# A nanobody interface with a Tannerella DUF4252 protein

An aspartate in a target loop, paired with a nanobody arginine, stands out in a site otherwise rich in hydrophobic side chains. It belongs to a DUF4252 domain-containing protein from Tannerella.

Target sequence: MKTKYLLFILCIVYSGWASAQRHSLFDKYADQDDVTVINISKAMFKMMGGSFKKSSNAKIDKVDITGIVDKIDNLTILTSDKSGLKEKMYADFSAMIAKDRNYEELMRIKDGKSRVTFNIKKRGALINELIMLVNDENDFVIIQIAGSFTLKDVQNITSHVQ

Starting nanobody (VHH): QVQLVESGGGLVQPGGSLRLSCVASGFTKVNNFFAGYGWFRQAPGKEREGLSRIVTILIEFTSYSDSVKGRFTISRDNAKNTVYLQMNSLKPEDTAVYYCARLGLGSIYDNRPLYWGQGTQVTVSS

A model of the two together, with the target as the first chain:
């Protein structure tokens, strides 16, 4: 009973961290059967971070997330490969980012039919949100990372996308 | 044009080891960051079965079927666009054609094969 309440509380709290529009769109798609959802809270990162640092002989092969784990407040990943749905998700999330003037597109990669955009929100000298939109022939992936990052932290992530 | 080419199969005695390689080509550079690969096998008269998966979405996940867990290890070398299957403690029951597959990322728990290799024969016999 207590463990179930803790997991629900963590999910609810960090889902509410997103802006109203961004929260609504993530929640809309997170409930759908053909959408895979990963949501990792700061509390979970602290528990995983201790174990993650000890047991991570793992470099994450393309991305050094070990260097930013302590800076993450929340990580959300949504994926879908369902035709119709994945295109609608890409359109909806792209429109969400385009309508919000607080997002800056940091980088765009077009490689064949694959497209990746990196979109940030700043607070002062720090970046408090990174949204990566990944669209390729077969899959749609959105990754939202909330926290307090430097531009160097984000450049570390982007330098491994090639 | 998307291609997966397996190699490293052959004849080996029971208890022996083999390392299979799967070279992927025709995929975009983004796929090196967001990618799923699996190893499958098909013995004569049997259905193709999944053995192992390696999926990268920012972080890396691996999984193994009960029949190979502890004996087989999947890995990848992104610089070479290559996925490996290290097979140890081989048994006659491991005799099959082994296939590499590119997996969809739409469900990281139930990754469906999108593209298949041609296969490489592994025979475990005295």
């Amino acid at each position: 009973m207590k463990t179930k309440y803790l997991l629900f509380i963590l999910c609810i709290v960090y889902s509410g961290w997103a802006s109203a529009q961004r929260h609504s769109l993530f929640d809309k798609y997170a409930d759908q059967d053909d959408v895979t959802v990963i949501n990792i809270s700061k509390a979970m990162f602290k528990m995983m971070g201790g174990s993650f640092k000890k047991s991570s002989n793992a470099k994450i092969d393309k991305v050094d997330i070990t260097g930013i784990v302590d800076k993450i407040d929340n990580l959300t990943i949504l994926t879908s490969d369902k035709s119709g749905l994945k295109e609608k998700m890409y359109a909806d999330f792209s429109a969400m980012i385009a309508k919000d003037r607080n997002y800056e597109e940091l980088m765009r990669i077009k490689d064949g039919k694959s497209r990746v955009t990196f979109n940030i929100k700043k607070r002062g000298a720090l970046i408090n949100e990174l949204i990566m939109l990944v669209n390729d022939e077969n899959d749609f992936v959105i990754i939202q990372i909330a926290g307090s990052f430097t531009l160097k932290d984000v450049q570390n992530i982007t330098s491994h996308v090639q | 044009q998307v291609q997966l080419v397996e190699s490293g199969g052959g004849l080996v005695q029971p208890g022996g080891s083999l390392r299979l390689s799967c070279v992927a080509s025709g995929f975009t550079k983004v796929n090196n960051f967001f990618a799923g690969y699996g190893w499958f096998r098909q013995a004569p008269g049997k259905e193709r079965e999944g053995l192992s998966r390696i999926v990268t979405i920012l972080i890396e996940f691996t999984s193994y079927s009960d029949s190979v867990k502890g004996r087989f290890t999947i890995s990848r070398d992104n610089a070479k666009n290559t996925v490996y299957l290290q097979m140890n403690s081989l048994k006659p029951e491991d005799t099959a054609v082994y296939y590499c597959a590119r997996l969809g990322l739409g469900s990281i728990y139930d990754n469906r094969p999108l593209y298949w290799g041609q296969g490489t024969q592994v025979t475990v016999s005295s």

All structures, and every gain, loss or neutral effect described here, are computational estimates rather than measurements. Numbering runs sequentially along each chain. Each trial modifies the baseline, meaning the best design so far, and is compared with it.

## CDR1 and its hydrophobic surface

Trial 1 makes the substitution V30Y in CDR1, where valine rests against the target's strand residues S114 and V116. Binding drops, according to the model. The variant cannot be placed reliably, but tyrosine may be too large for this space.

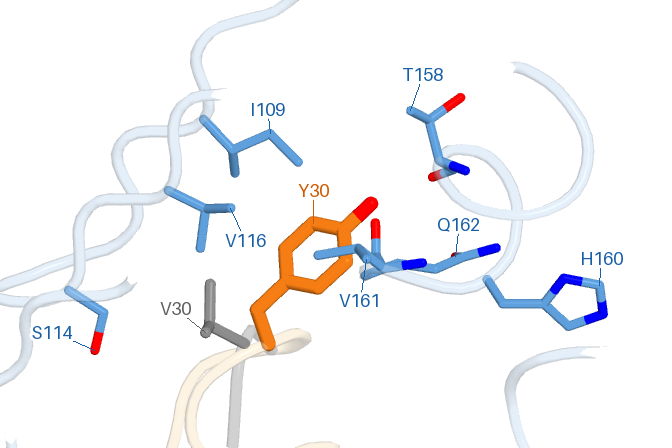
V30Y laid onto the baseline pose, with the old side chain gray, the new one orange and target residues, including S114 and V116, blue. Here and below, any dashes link polar atoms that lie close in one sampled model; a bond that most other predictions lack is treated as absent in the text.

Trial 2, F33Y/F34L, alters two rings: F33 touches target H160 and V161, and F34 touches target V134 and I143. The pair lowers predicted affinity sharply and leaves no dependable pose. Disturbed hydrophobic packing is plausible, though the two effects cannot be separated.

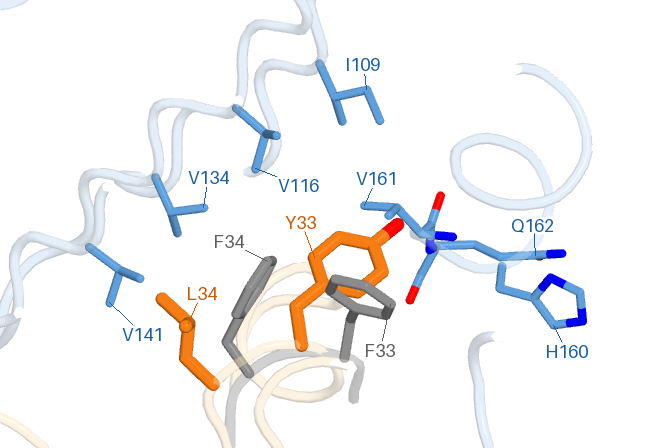
F33Y/F34L laid onto the baseline pose, near target V134, H160 and V161.

In trial 3, K29F replaces a lysine that lies against target Q162 and hydrogen-bonds through its backbone to target D111. Introduced into the baseline, it produces a predicted loss in binding. The geometry is uncertain, but a rigid ring may suit this polar edge less than a flexible, positive side chain.

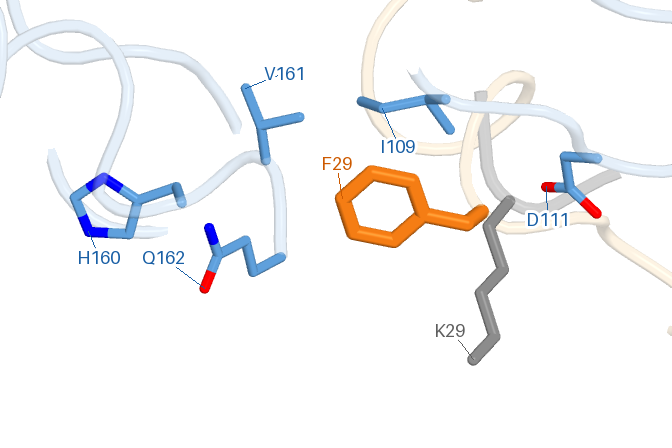
K29F near target D111 and Q162.

Trial 4, F34H, changes only the ring facing target V134 and I143. Under this substitution, predicted binding is worse. No reliable pose emerges, though burying a polar ring among aliphatic side chains is probably costly.

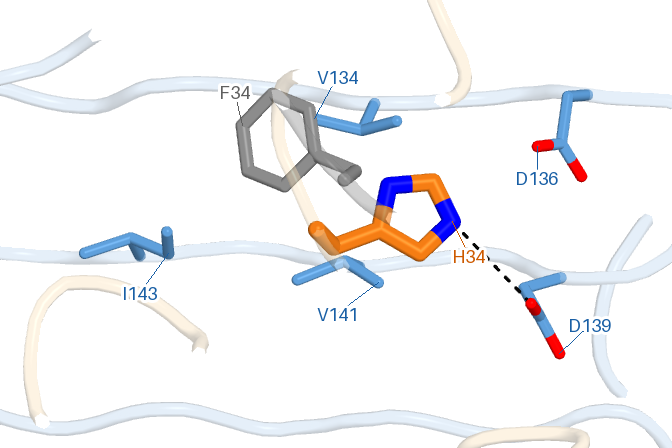
F34H near target V134, V141 and I143.

## Contacts across the three loops

Trial 5 places G106Y in CDR3, where the glycine backbone hydrogen-bonds to target T36 and T79. Modelled binding drops steeply. The complex is poorly defined, and a backbone this close to the target likely leaves no room for a ring.

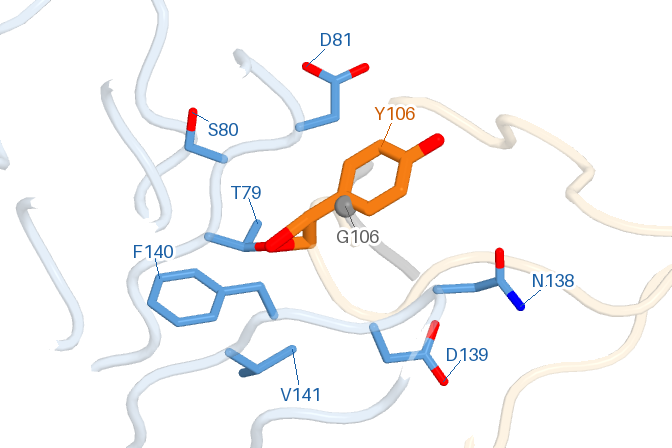
G106Y near target T79, S80 and D81.

Trial 6, V30I/T56N, changes the valine touching target S114 and V116 and a CDR2 threonine with no consistent contact. The pair raises predicted affinity, and both substitutions enter the baseline. Binder I30 keeps valine's partners and adds target I109, D111 and R115, while binder N56 meets target K62 and binder N78 meets target D61. Isoleucine may fill a space that tyrosine overfills, but neither substitution can be credited alone.

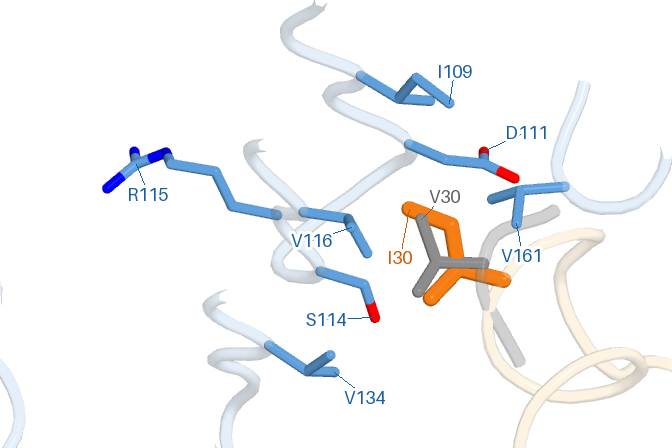
V30I among target I109, D111, S114, R115 and V116.

Trial 7 tests G106A, at a glycine that now only grazes target T36, T79, S80, D81 and D139. It produces a loss in computed binding. Alanine forms a backbone hydrogen bond to target T36 and lies against T79, S80 and D81, but the pose shifts and CDR1 loses contact with target R115, K62 and V63. A methyl group perhaps takes up room without satisfying its polar neighbours.

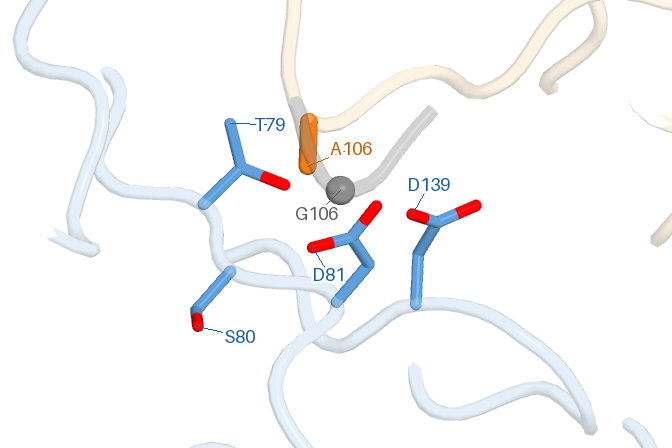
G106A beside target T79, S80, D81 and D139.

Trial 8 combines K29L/F33L. The lysine backbone bonds to target D111, while the phenylalanine now touches target K62, V63, H160 and V161. Under these substitutions, predicted binding is far worse. With no trustworthy pose, the lost charge, the lost ring or both could be responsible.

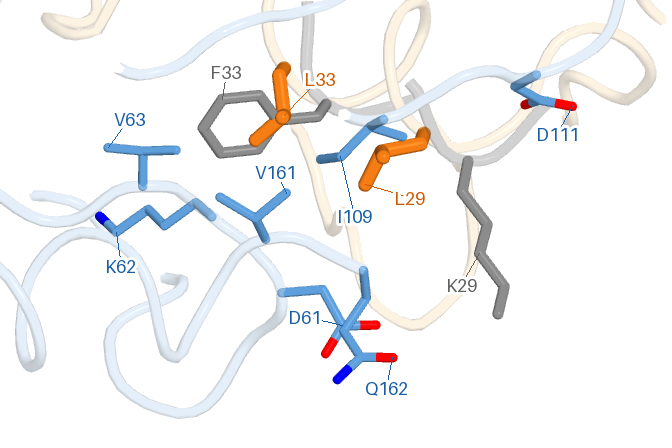
K29L/F33L near target K62, V63, D111 and V161.

Trial 9 introduces G104S at a CDR3 glycine that just brushes target D139. Modelled binding rises, and the serine is carried forward. It hydrogen-bonds to target D81, the aspartate paired with binder R112, and plausibly anchors the loop. The pose also shifts: binder L58 and E60 gain backbone bonds with target D64 and K62, while CDR1 exchanges some contacts.

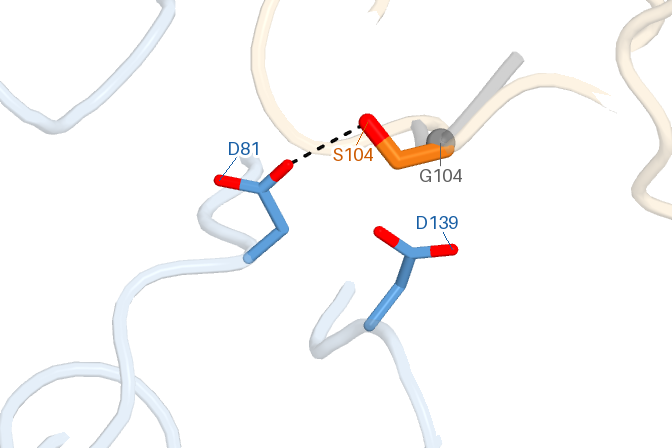
G104S beside target D81 and D139.

Trial 10, F33R/E60A, replaces the ring against target H160 and V161 and a glutamate whose backbone pairs with target D61 and K62. It greatly lowers predicted affinity, despite removing a like charge near target D61. The arginine retains only target V161, and the alanine merely skims target V63. Lost packing and backbone pairing may outweigh any electrostatic relief.

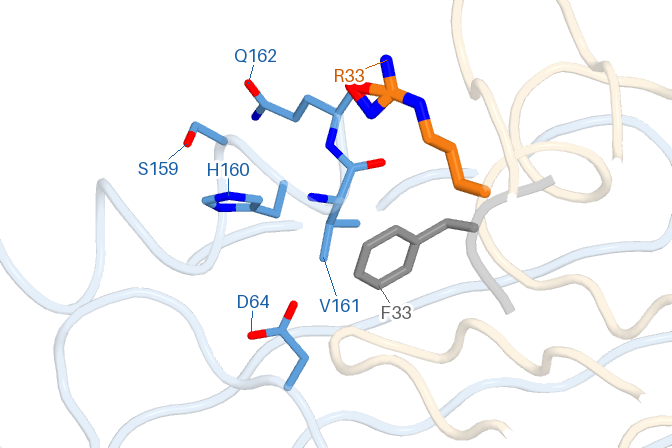
F33R near target H160, V161 and Q162.

## CDR3 and the neighbouring strands

In trial 11, G106S replaces a glycine whose backbone currently bonds to target T36, T79 and D139. It produces a predicted gain in binding and joins the baseline. Serine keeps the bond to target T36 and hydrogen-bonds to T79 and the backbone of D81, although some backbone pairing around CDR2 disappears. Its small hydroxyl probably supplies the polar contacts that alanine cannot, though alanine was tested without binder S104.

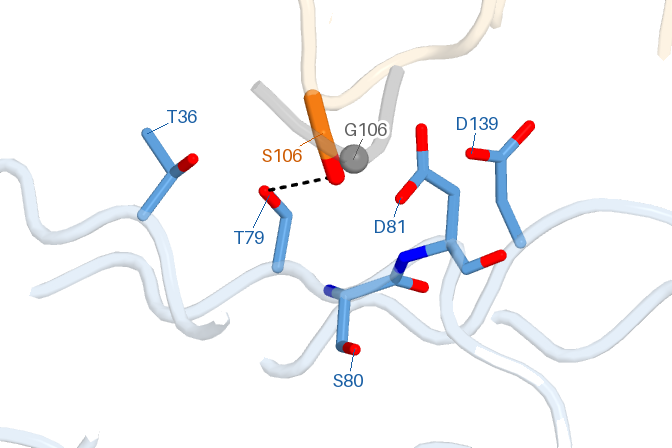
G106S among target T36, T79 and D81.

Trial 12, F61Y, adds a hydroxyl to the CDR2 ring resting on target I38. Under this substitution, computed binding is far worse. Tyrosine holds no stable contact, and binder L105 and Y109 lose their packing against target V141 and T36. The hydroxyl may be hard to accommodate on this nonpolar surface.

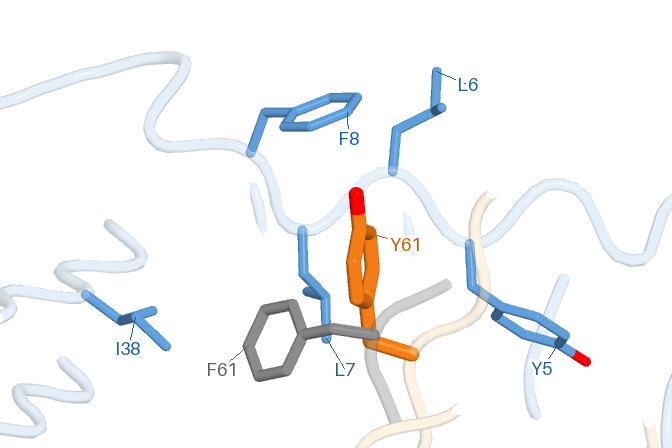
F61Y with target I38 and residues Y5 to F8.

Trial 13 makes L105P, where leucine touches target D139 and V141 and bonds to D139 through its backbone. Binding falls sharply in the model. Proline keeps both packing partners but loses the hydrogen bond, and binder S104 parts from target D81. Its missing amide hydrogen and constrained backbone are likely causes, which new bonds elsewhere do not offset.

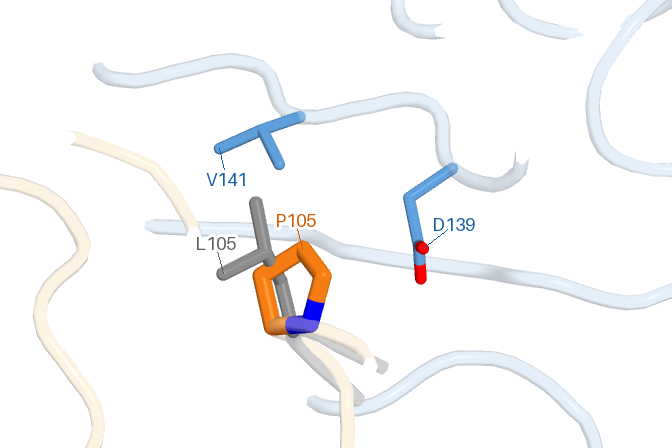
L105P beside target D139 and V141.

## The flanks of CDR2 and CDR1

Trial 14, I59V, shortens a CDR2 side chain touching target L75. It leaves predicted affinity about unchanged, and the baseline keeps isoleucine. Valine meets target F52 instead, so one hydrophobic contact apparently replaces another.

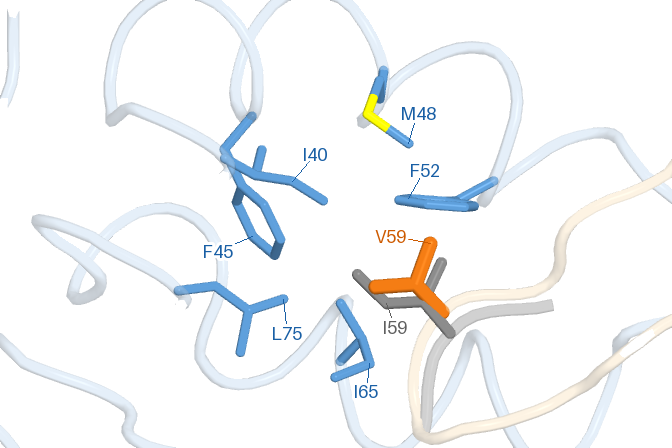
I59V near target F52 and L75.

Trial 15, N31S/I59V, changes that same isoleucine along with a CDR1 asparagine hydrogen-bonded to target S114. Together they produce a large loss in predicted binding. Serine bonds to target D136, valine meets target F45 and K62, and the shifted pose separates binder L58 and F61 from target I143 and I38. Since I59V alone is neutral, the loss points to N31S, by itself or in combination.

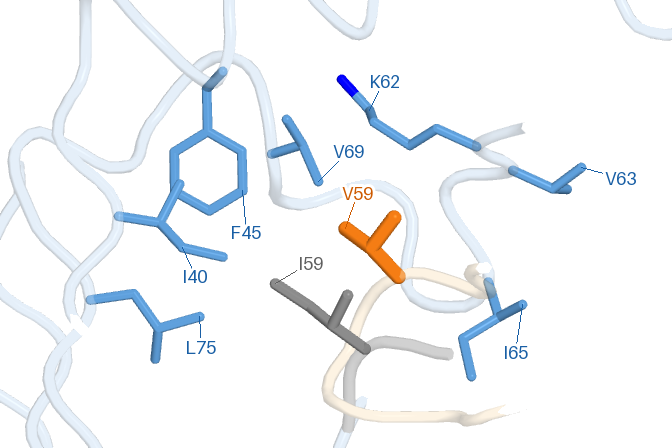
I59V near target F45, K62 and L75.

Trial 16 tests T28N, where threonine touches target D111 and hydrogen-bonds to target S114. Predicted binding is essentially unaffected, and threonine stays. Asparagine preserves both interactions and adds a bond to the backbone of target D111. The contacts do not explain why this brings no gain.

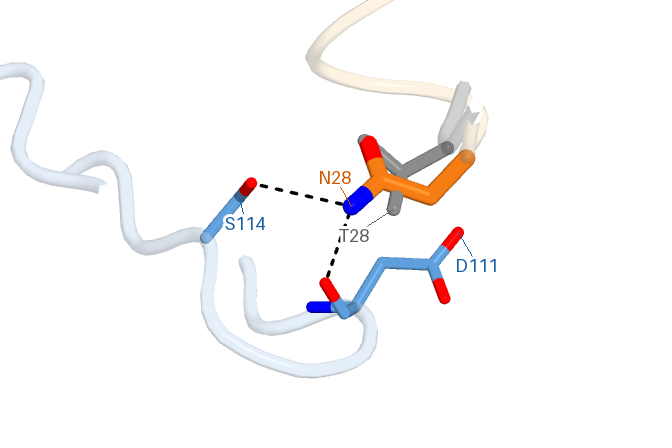
T28N beside target D111 and S114.

## The interface as a whole

The best design is that of trial 11, which carries V30I/T56N/G104S/G106S and is predicted to bind far better than the starting nanobody.

Its sequence: QVQLVESGGGLVQPGGSLRLSCVASGFTKINNFFAGYGWFRQAPGKEREGLSRIVNILIEFTSYSDSVKGRFTISRDNAKNTVYLQMNSLKPEDTAVYYCARLSLSSIYDNRPLYWGQGTQVTVSS

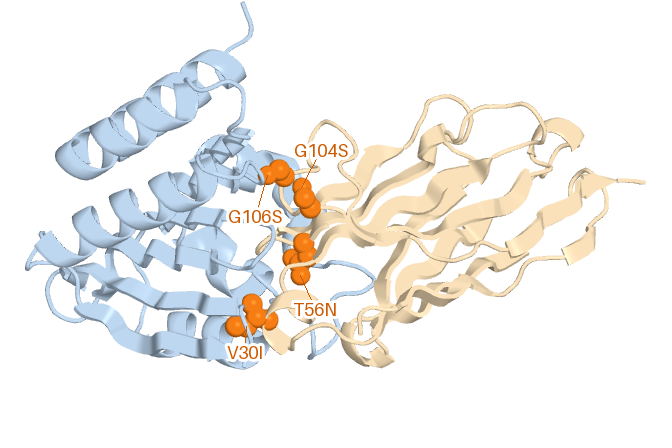
The whole complex, with the target pale blue, the binder pale orange and the side chains from V30I/T56N/G104S/G106S as orange spheres.

The predictions favor a binder that covers the target's hydrophobic surface with closely fitted nonpolar side chains. Binder I30, tested only alongside N56, lies against target I109 and V116. Phenylalanines at binder positions 33, 34 and 61 meet target H160 and V161, V134, and I38, respectively. At the rim, the models favor keeping binder K29 and probably N31, while positions 28 and 59 tolerate the conservative substitutions tried.

Around target D81, the preference is for small hydrogen-bonding side chains: serines at binder positions 104 and 106, flanking a leucine whose backbone can bond to target D139. The predictions argue against aromatic bulk at binder positions 29, 30 and 106, alanine at 106, proline at 105, and more polar replacements for the interface phenylalanines.